The starting design, a 65-residue minibinder, sat with its four strands against the sheet of NTF2-related export protein from Tetrapoda. All structures and outcomes here were computed, and none was measured at the bench.

Target sequence: MSAFMDFKTRVDQACAATEEFANIYYETMDKRRQVITRLYTEDATLVWNGNAVSGQEALAKFFEMLPSSDFQVNSYDCQPVHEQATPNQTTVLVVTCGTVKFDGNKQQYFNQNFLLTEQTTNNNTVWKVMSDCLRFQESPH

Starting binder: MKFRYRPPSYEDDDGNEPLLAFEVENKENRVIGFWLYKDEDGGFRLRTRRYRNGKLKAEDEQFIR

Backbone model:
């Protein structure tokens, strides 16, 4: 009888997804902004510091308007999410925090969370954002 | 830096029972709470609340299809 996957194994898998996704995401935001929406599902939503944006067209317009950025992610963490949250989908919650410098602005601290889903197309498995919520925060001290 | 997973310690005032609720806590008393509710159109609604030192700092809501 096969052993059931335990919690530690699920957490380790979520952490691997966190490292891969975060590196790709923030590099894309900084270096390839024009294709950032490829990391989002068709119906994905974003709340950017309280401002809601939904769907591929709106996301593309929103990200295009942002100045060039330099993200420095200081902390990554991840948690598996029970299938109840997204039935019939593999989902991972990713939480990041760090700093971002947008051209023309002072450096800001941020925290961000992604609800990621795993998609498989033609022998490829990729992670996509279903929900994205970013808030700027006060300095730690 | 790692977040600690925990059951919600803050109440949600939605009026409906959530399908799933949990919180993650990072260091320095920052907590992000997540509450999932069933949406009227067959999808789900995710509410995210951010707390610092026990005080609510931000509340956001997103739909999952």
């Amino acid at each position: 009888m096969s052993a059931f996957m335990d919690f530690k194994t699920r957490v380790d898998q979520a952490c691997a997804a966190t490292e891969e996704f975060a590196n790709i995401y923030y590099e894309t935001m900084d270096k390839r902004r024009q294709v950032i929406t490829r990391l989002y599902t068709e119906d994905a939503t974003l709340v950017w510091n309280g401002n809601a944006v939904s769907g591929q067209e709106a996301l593309a317009k929103f990200f295009e308007m942002l100045p060039s950025s330099d993200f420095q992610v200081n902390s990554y963490d991840c948690q598996p999410v029970h299938e109840q949250a997204t039935p019939n989908q593999t989902t991972v919650l990713v939480v990041t925090c760090g700093t971002v410098k947008f051209d023309g602005n002072k450096q800001q601290y941020f925290n961000q969370n992604f609800l990621l889903t795993e998609q498989t197309t033609n022998n490829n498995t990729v992670w996509k954002v279903m929900s994205d919520c970013l808030r700027f925060q006060e300095s730690p001290h | 830096m790692k977040f600690r997973y925990r059951p919600p310690s803050y109440e949600d005032d939605d009026g409906n029972e959530p399908l799933l609720a949990f919180e993650v806590e990072n260091k320095e008393n920052r907590v992000i709470g997540f509450w999932l509710y069933k949406d009227e159109d067959g999808g789900f609604r995710l509410r995210t609340r951010r707390y610092r030192n026990g005080k609510l700092k931000a509340e956001d809501e997103q739909f999952i299809r």

On the binder's fourth strand, D60 formed a salt bridge with target R135, Q62 hydrogen-bonded to target T45 and D132, and I64 lay against target L115 and M130. The binder's F22 and F34 covered target L93, while its N-terminal loop reached target D77 and Q79. This design was the initial reference, and all replacements were in the binder.

The first candidate, D60I, replaced the aspartate that paired with target R135 and rested on target V47 and C133. Predicted affinity fell sharply. No reliable pose emerged, plausibly because isoleucine could not balance the arginine's charge.

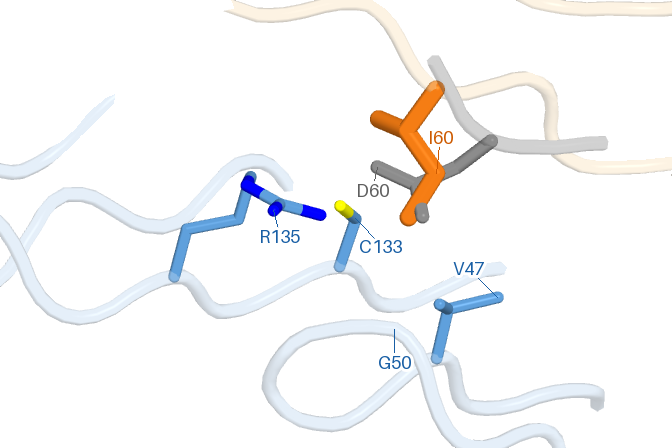
D60I beside target V47, G50, C133 and R135, with the old side chain gray, the new one orange and target residues blue. Only one of the repeated predictions is pictured each time, with dashes for its possible hydrogen bonds; the text follows the consensus of the predictions, so the two can differ.

L19V shortened a first-strand leucine that had no consistent target contact. Predicted affinity held level. The valine reached target A85, apparently too minor a contact to matter, and was not kept.

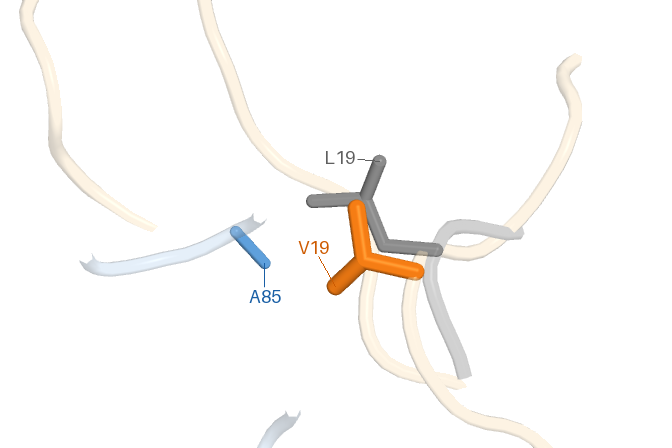
L19V beside target A85.

L36V/Q62M changed a second-strand leucine that grazed target A85 and the glutamine bonded to target T45 and D132. By the model, binding became far less likely. The binder's placement was uncertain. Methionine could not reproduce glutamine's hydrogen bonds, a possible cause, though neither replacement was tested alone.

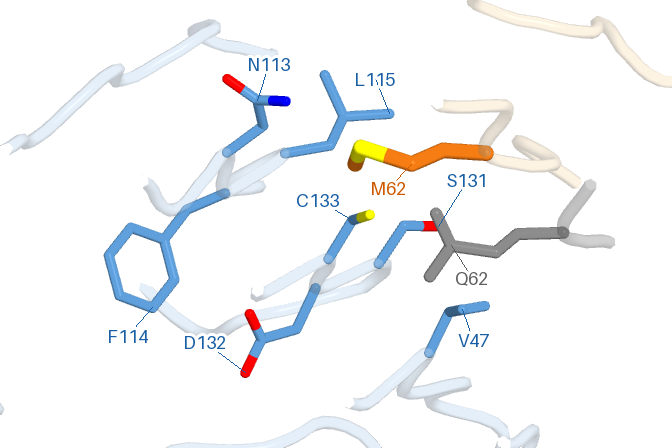
Q62M among target V47, N113, S131 and D132.

R30H/R65Y replaced a second-strand arginine that lay on target Q137 and bonded to the target E138 backbone, plus the free terminal arginine. Predicted binding was about the same. H30 only brushed target E138, and Y65 stayed free. Binder Q62 traded its bonds to target T45 for one to target N113, and binder L46 met target L115, so gains may have offset losses.

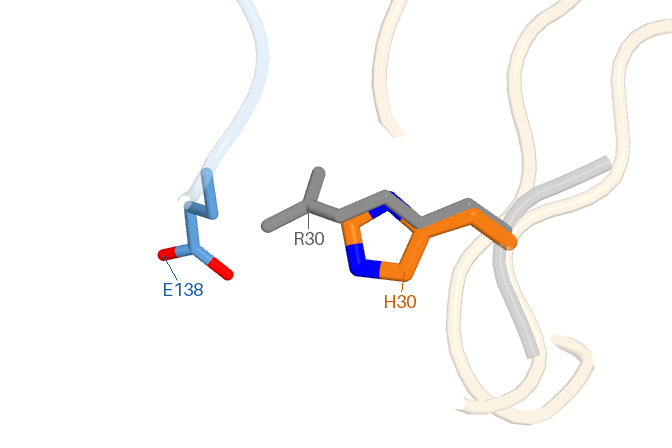
R30H beside target E138.

A58F/D60E enlarged two fourth-strand residues that both contacted target R135. The result was a steep fall in predicted affinity, with no dependable pose. Glutamate kept the charge, so its extra length or the phenyl ring's bulk may have crowded the site.

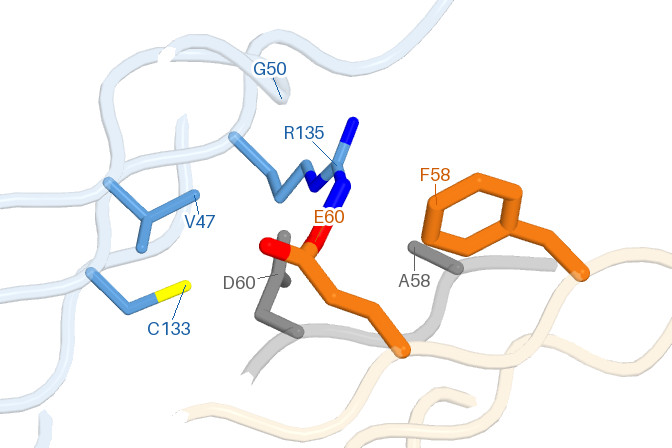
A58F/D60E near target V47, G50, C133 and R135.

I32L altered a second-strand residue in light contact with target V95 and N111. The model found binding about equally likely. Leucine settled against target N111 and binder R52 reached target E138, perhaps compensating for the contacts binder R30 lost.

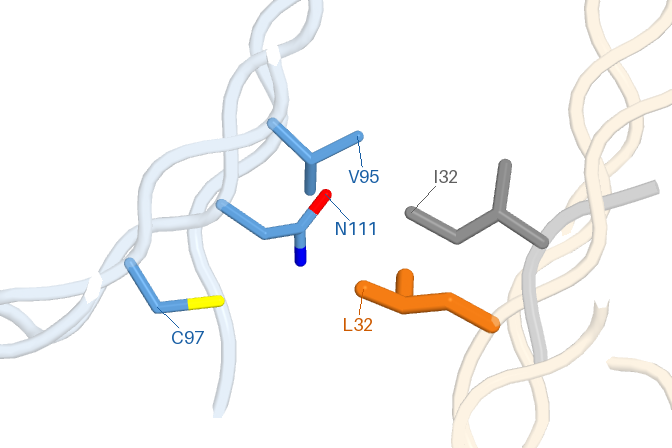
I32L near target V95, C97 and N111.

F3N/F63Q removed a loop ring lying on target D77 and V95 and a fourth-strand ring that skimmed target T45. Predicted affinity hardly moved. N3 made no lasting contact, losing even the backbone hydrogen bond to target D77, while binder V24 came against that aspartate. Neither ring appeared essential in this design.

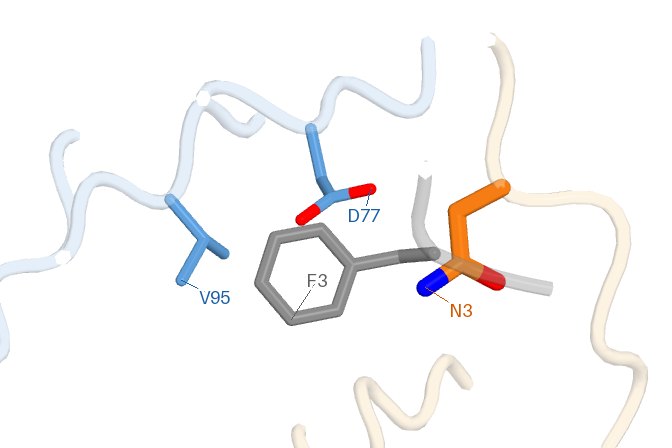
F3N beside target D77 and V95.

L20F/R65E enlarged a first-strand leucine resting on target A85 and reversed the charge of the free terminal side chain. This candidate was much less likely to bind, by the model. It had no well-defined pose. Position 65 tolerated other residues, hinting that the ring fitted poorly, although the new charge could also have been responsible.

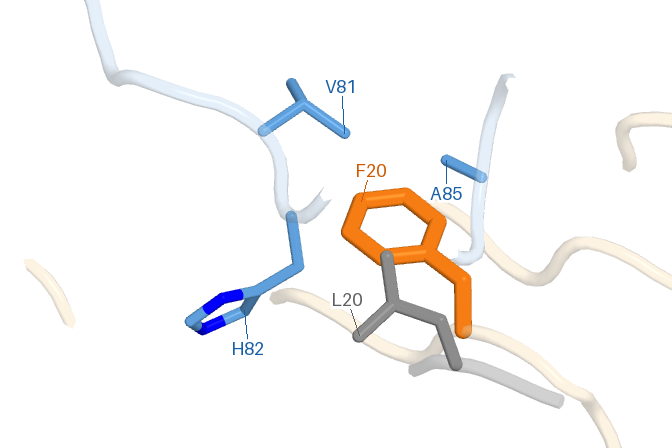
L20F near target V81, H82 and A85.

T48L/D60S changed a third-strand threonine that grazed target N113 and the aspartate paired with target R135. Predicted affinity dropped heavily, and the model could not place the binder with confidence. Loss of the salt bridge was a plausible cause, but the leucine's share was unknown.

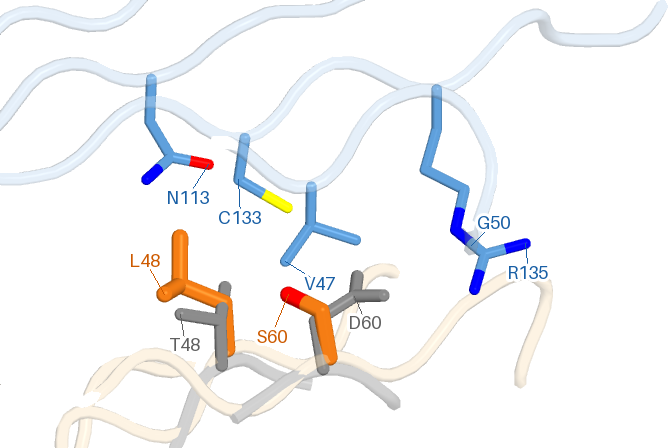
T48L/D60S near target V47, N113, C133 and R135.

M1H/R65N replaced both ends: a methionine loosely touching target S75, Y76 and D77, and the unengaged arginine. Modelled affinity was essentially unchanged. H1 found no regular partner, while N65 hydrogen-bonded to target D43, probably too exposed a bond to add much. The starting design remained the reference.

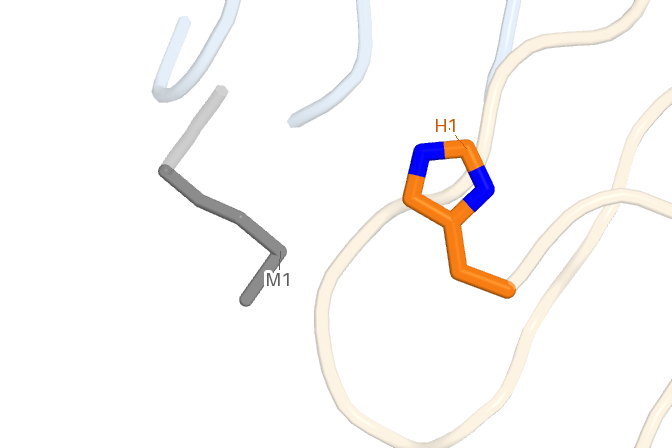
M1H, with no target residue near enough to draw.

Y5R replaced a loop tyrosine that leaned on target Q79. Predicted affinity rose greatly, and this candidate became the reference. The arginine formed a salt bridge with target D77 and hydrogen bonds to target Q79 and the target C78 backbone. Its long, positive side chain seemed better suited to this polar, acidic stretch than the ring.

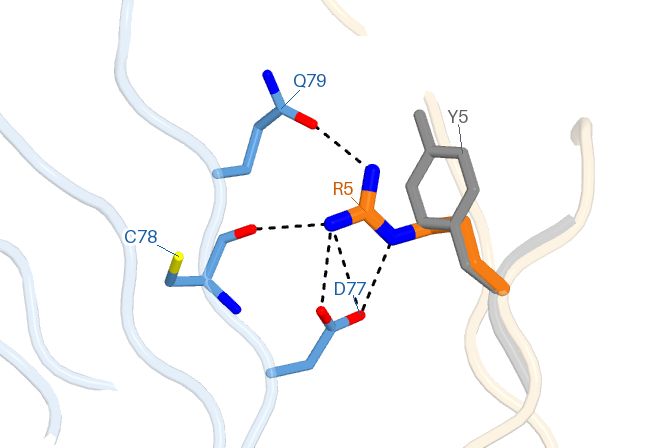
Y5R beside target D77, C78 and Q79.

I32T/R50A shrank residues on the second and third strands that both pressed on target N111 in the new reference. Binding became less likely, by the model. T32 only grazed target N111 and A50 only grazed target Q137. Binder N26 gained a hydrogen bond to target N111, which apparently did not make up for the thinner packing.

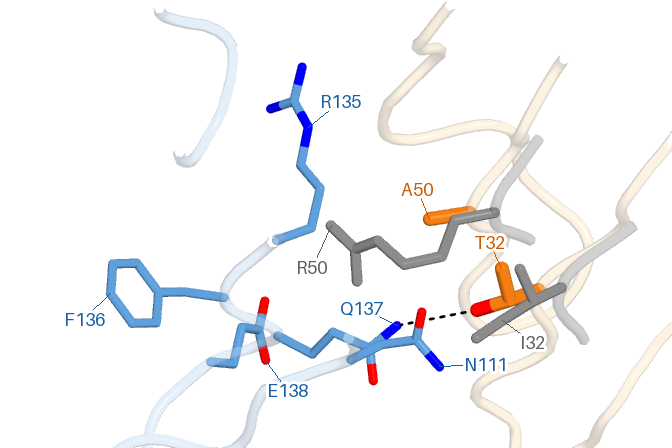
I32T/R50A near target N111, R135 and Q137.

T48Y put an aromatic ring in place of the threonine lightly touching target N113. A large drop in predicted affinity followed, and no trustworthy pose remained. Together with the earlier leucine candidate, this suggested little room at position 48.

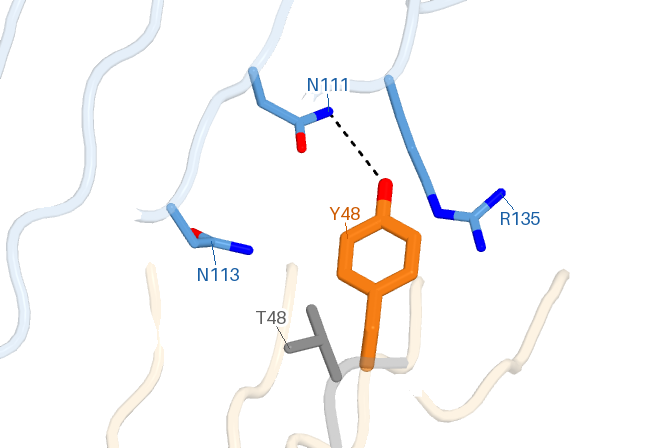
T48Y near target N111, N113 and R135.

R30M/Q62S changed the arginine contacting target Q137 and E138 and the glutamine that, in this reference, bonded to target N113 and S131. Predicted affinity fell. Methionine still lay on target Q137 but lost the backbone bond to target E138, and serine only skimmed target T45, V47 and S131. Lost hydrogen bonds at either site could have accounted for it.

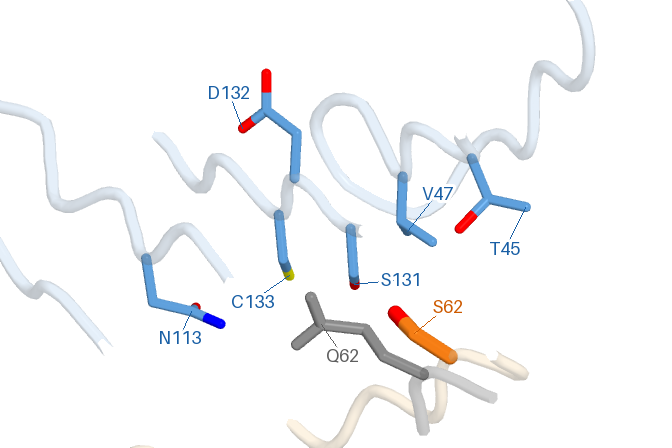
Q62S among target T45, V47, N113 and S131.

F22L/R50H replaced a first-strand ring lying on target Q79 and L93 and the arginine against target N111. The model judged binding more likely, and both joined Y5R in the reference. H50 contacted target R135 as well as N111, L22 touched the ring's former partners lightly, and binder L20 reached target L93. A mostly neutral histidine may have preserved packing while easing repulsion from target R135, though its effect was not isolated.

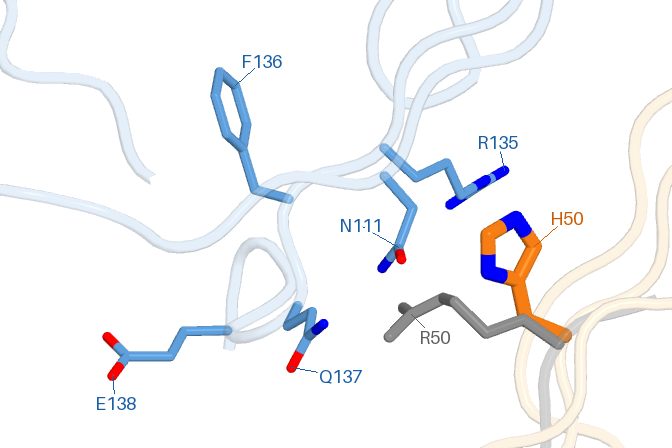
R50H near target N111, R135 and Q137.

N26I made hydrophobic a first-strand position that brushed target N111 and Q137. Predicted affinity fell steeply. I26 met target C97 and binder M1 met target S75, while binder F3 left target S75, Y76 and T96. These shifts did not clearly explain so large a fall.

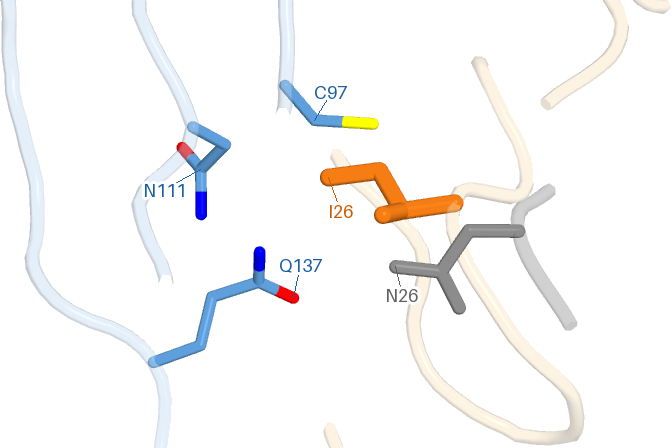
N26I near target C97, N111 and Q137.

R5K/N26L changed the arginine bonded to target D77, C78 and Q79, along with the same asparagine near target N111 and Q137. Predicted affinity rose, making this the reference. K5 held no steady contact, and L26 only grazed target C97, N111 and Q137. Binder M1 spread over target S75, Y76 and V95, while F3 lost the same contacts as with N26I. Leucine, branching farther from the backbone, may have fitted where isoleucine did not, but neither replacement could be credited alone, and the contacts left unclear why losing the arginine's bonds was tolerated.

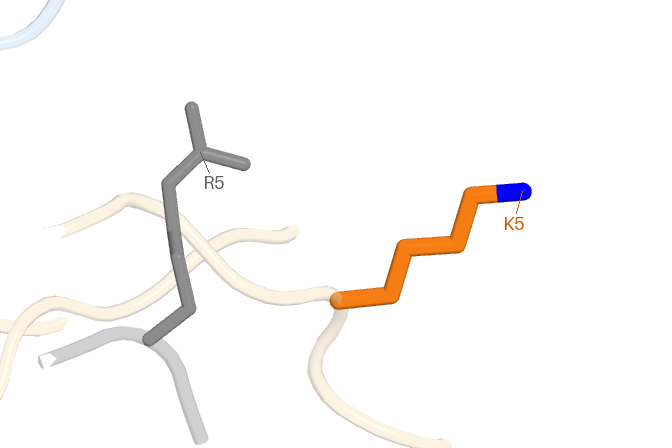
R5K, with no target residue near enough to draw.

That candidate, Y5K/F22L/N26L/R50H relative to the start, ranked best overall, with a confidently modelled interface and far higher predicted affinity than the starting design.

Final binder: MKFRKRPPSYEDDDGNEPLLALEVELKENRVIGFWLYKDEDGGFRLRTRHYRNGKLKAEDEQFIR

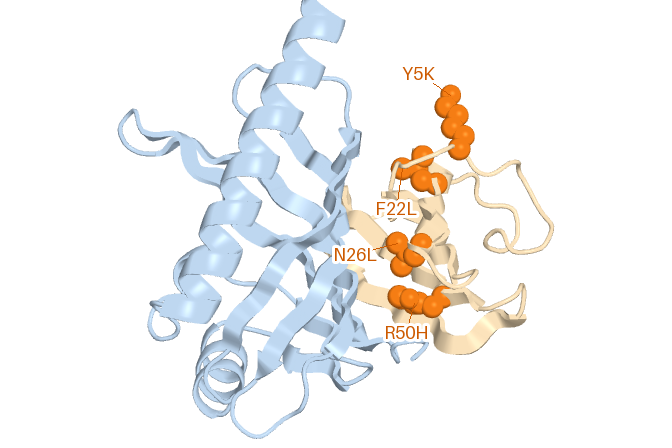
The final complex, with the target pale blue, the binder pale orange and side chains differing from the start as orange spheres.

Overall, the predictions favored a fourth strand with aspartate at 60 facing target R135 and a hydrogen-bonding glutamine at 62; every candidate altering either fared worse. Hydrophobic side chains carried much of the remaining interface: M1 and F3 around target V95, F34 on target L93 and V95, and I64 on target L115 and M130, although 34 and 64 were never varied. Near target N111 and R135, the model accepted isoleucine or leucine at 32 and favored histidine at 50 when paired with leucine at 22. At position 5 it preferred arginine to tyrosine, and lysine did better still in combination with leucine at 26. It disfavored tyrosine at 48 and isoleucine at 26. With less certainty, because the replacements came in pairs, it also argued against phenylalanine at 20 or 58 and against shrinking 32 and 50 together.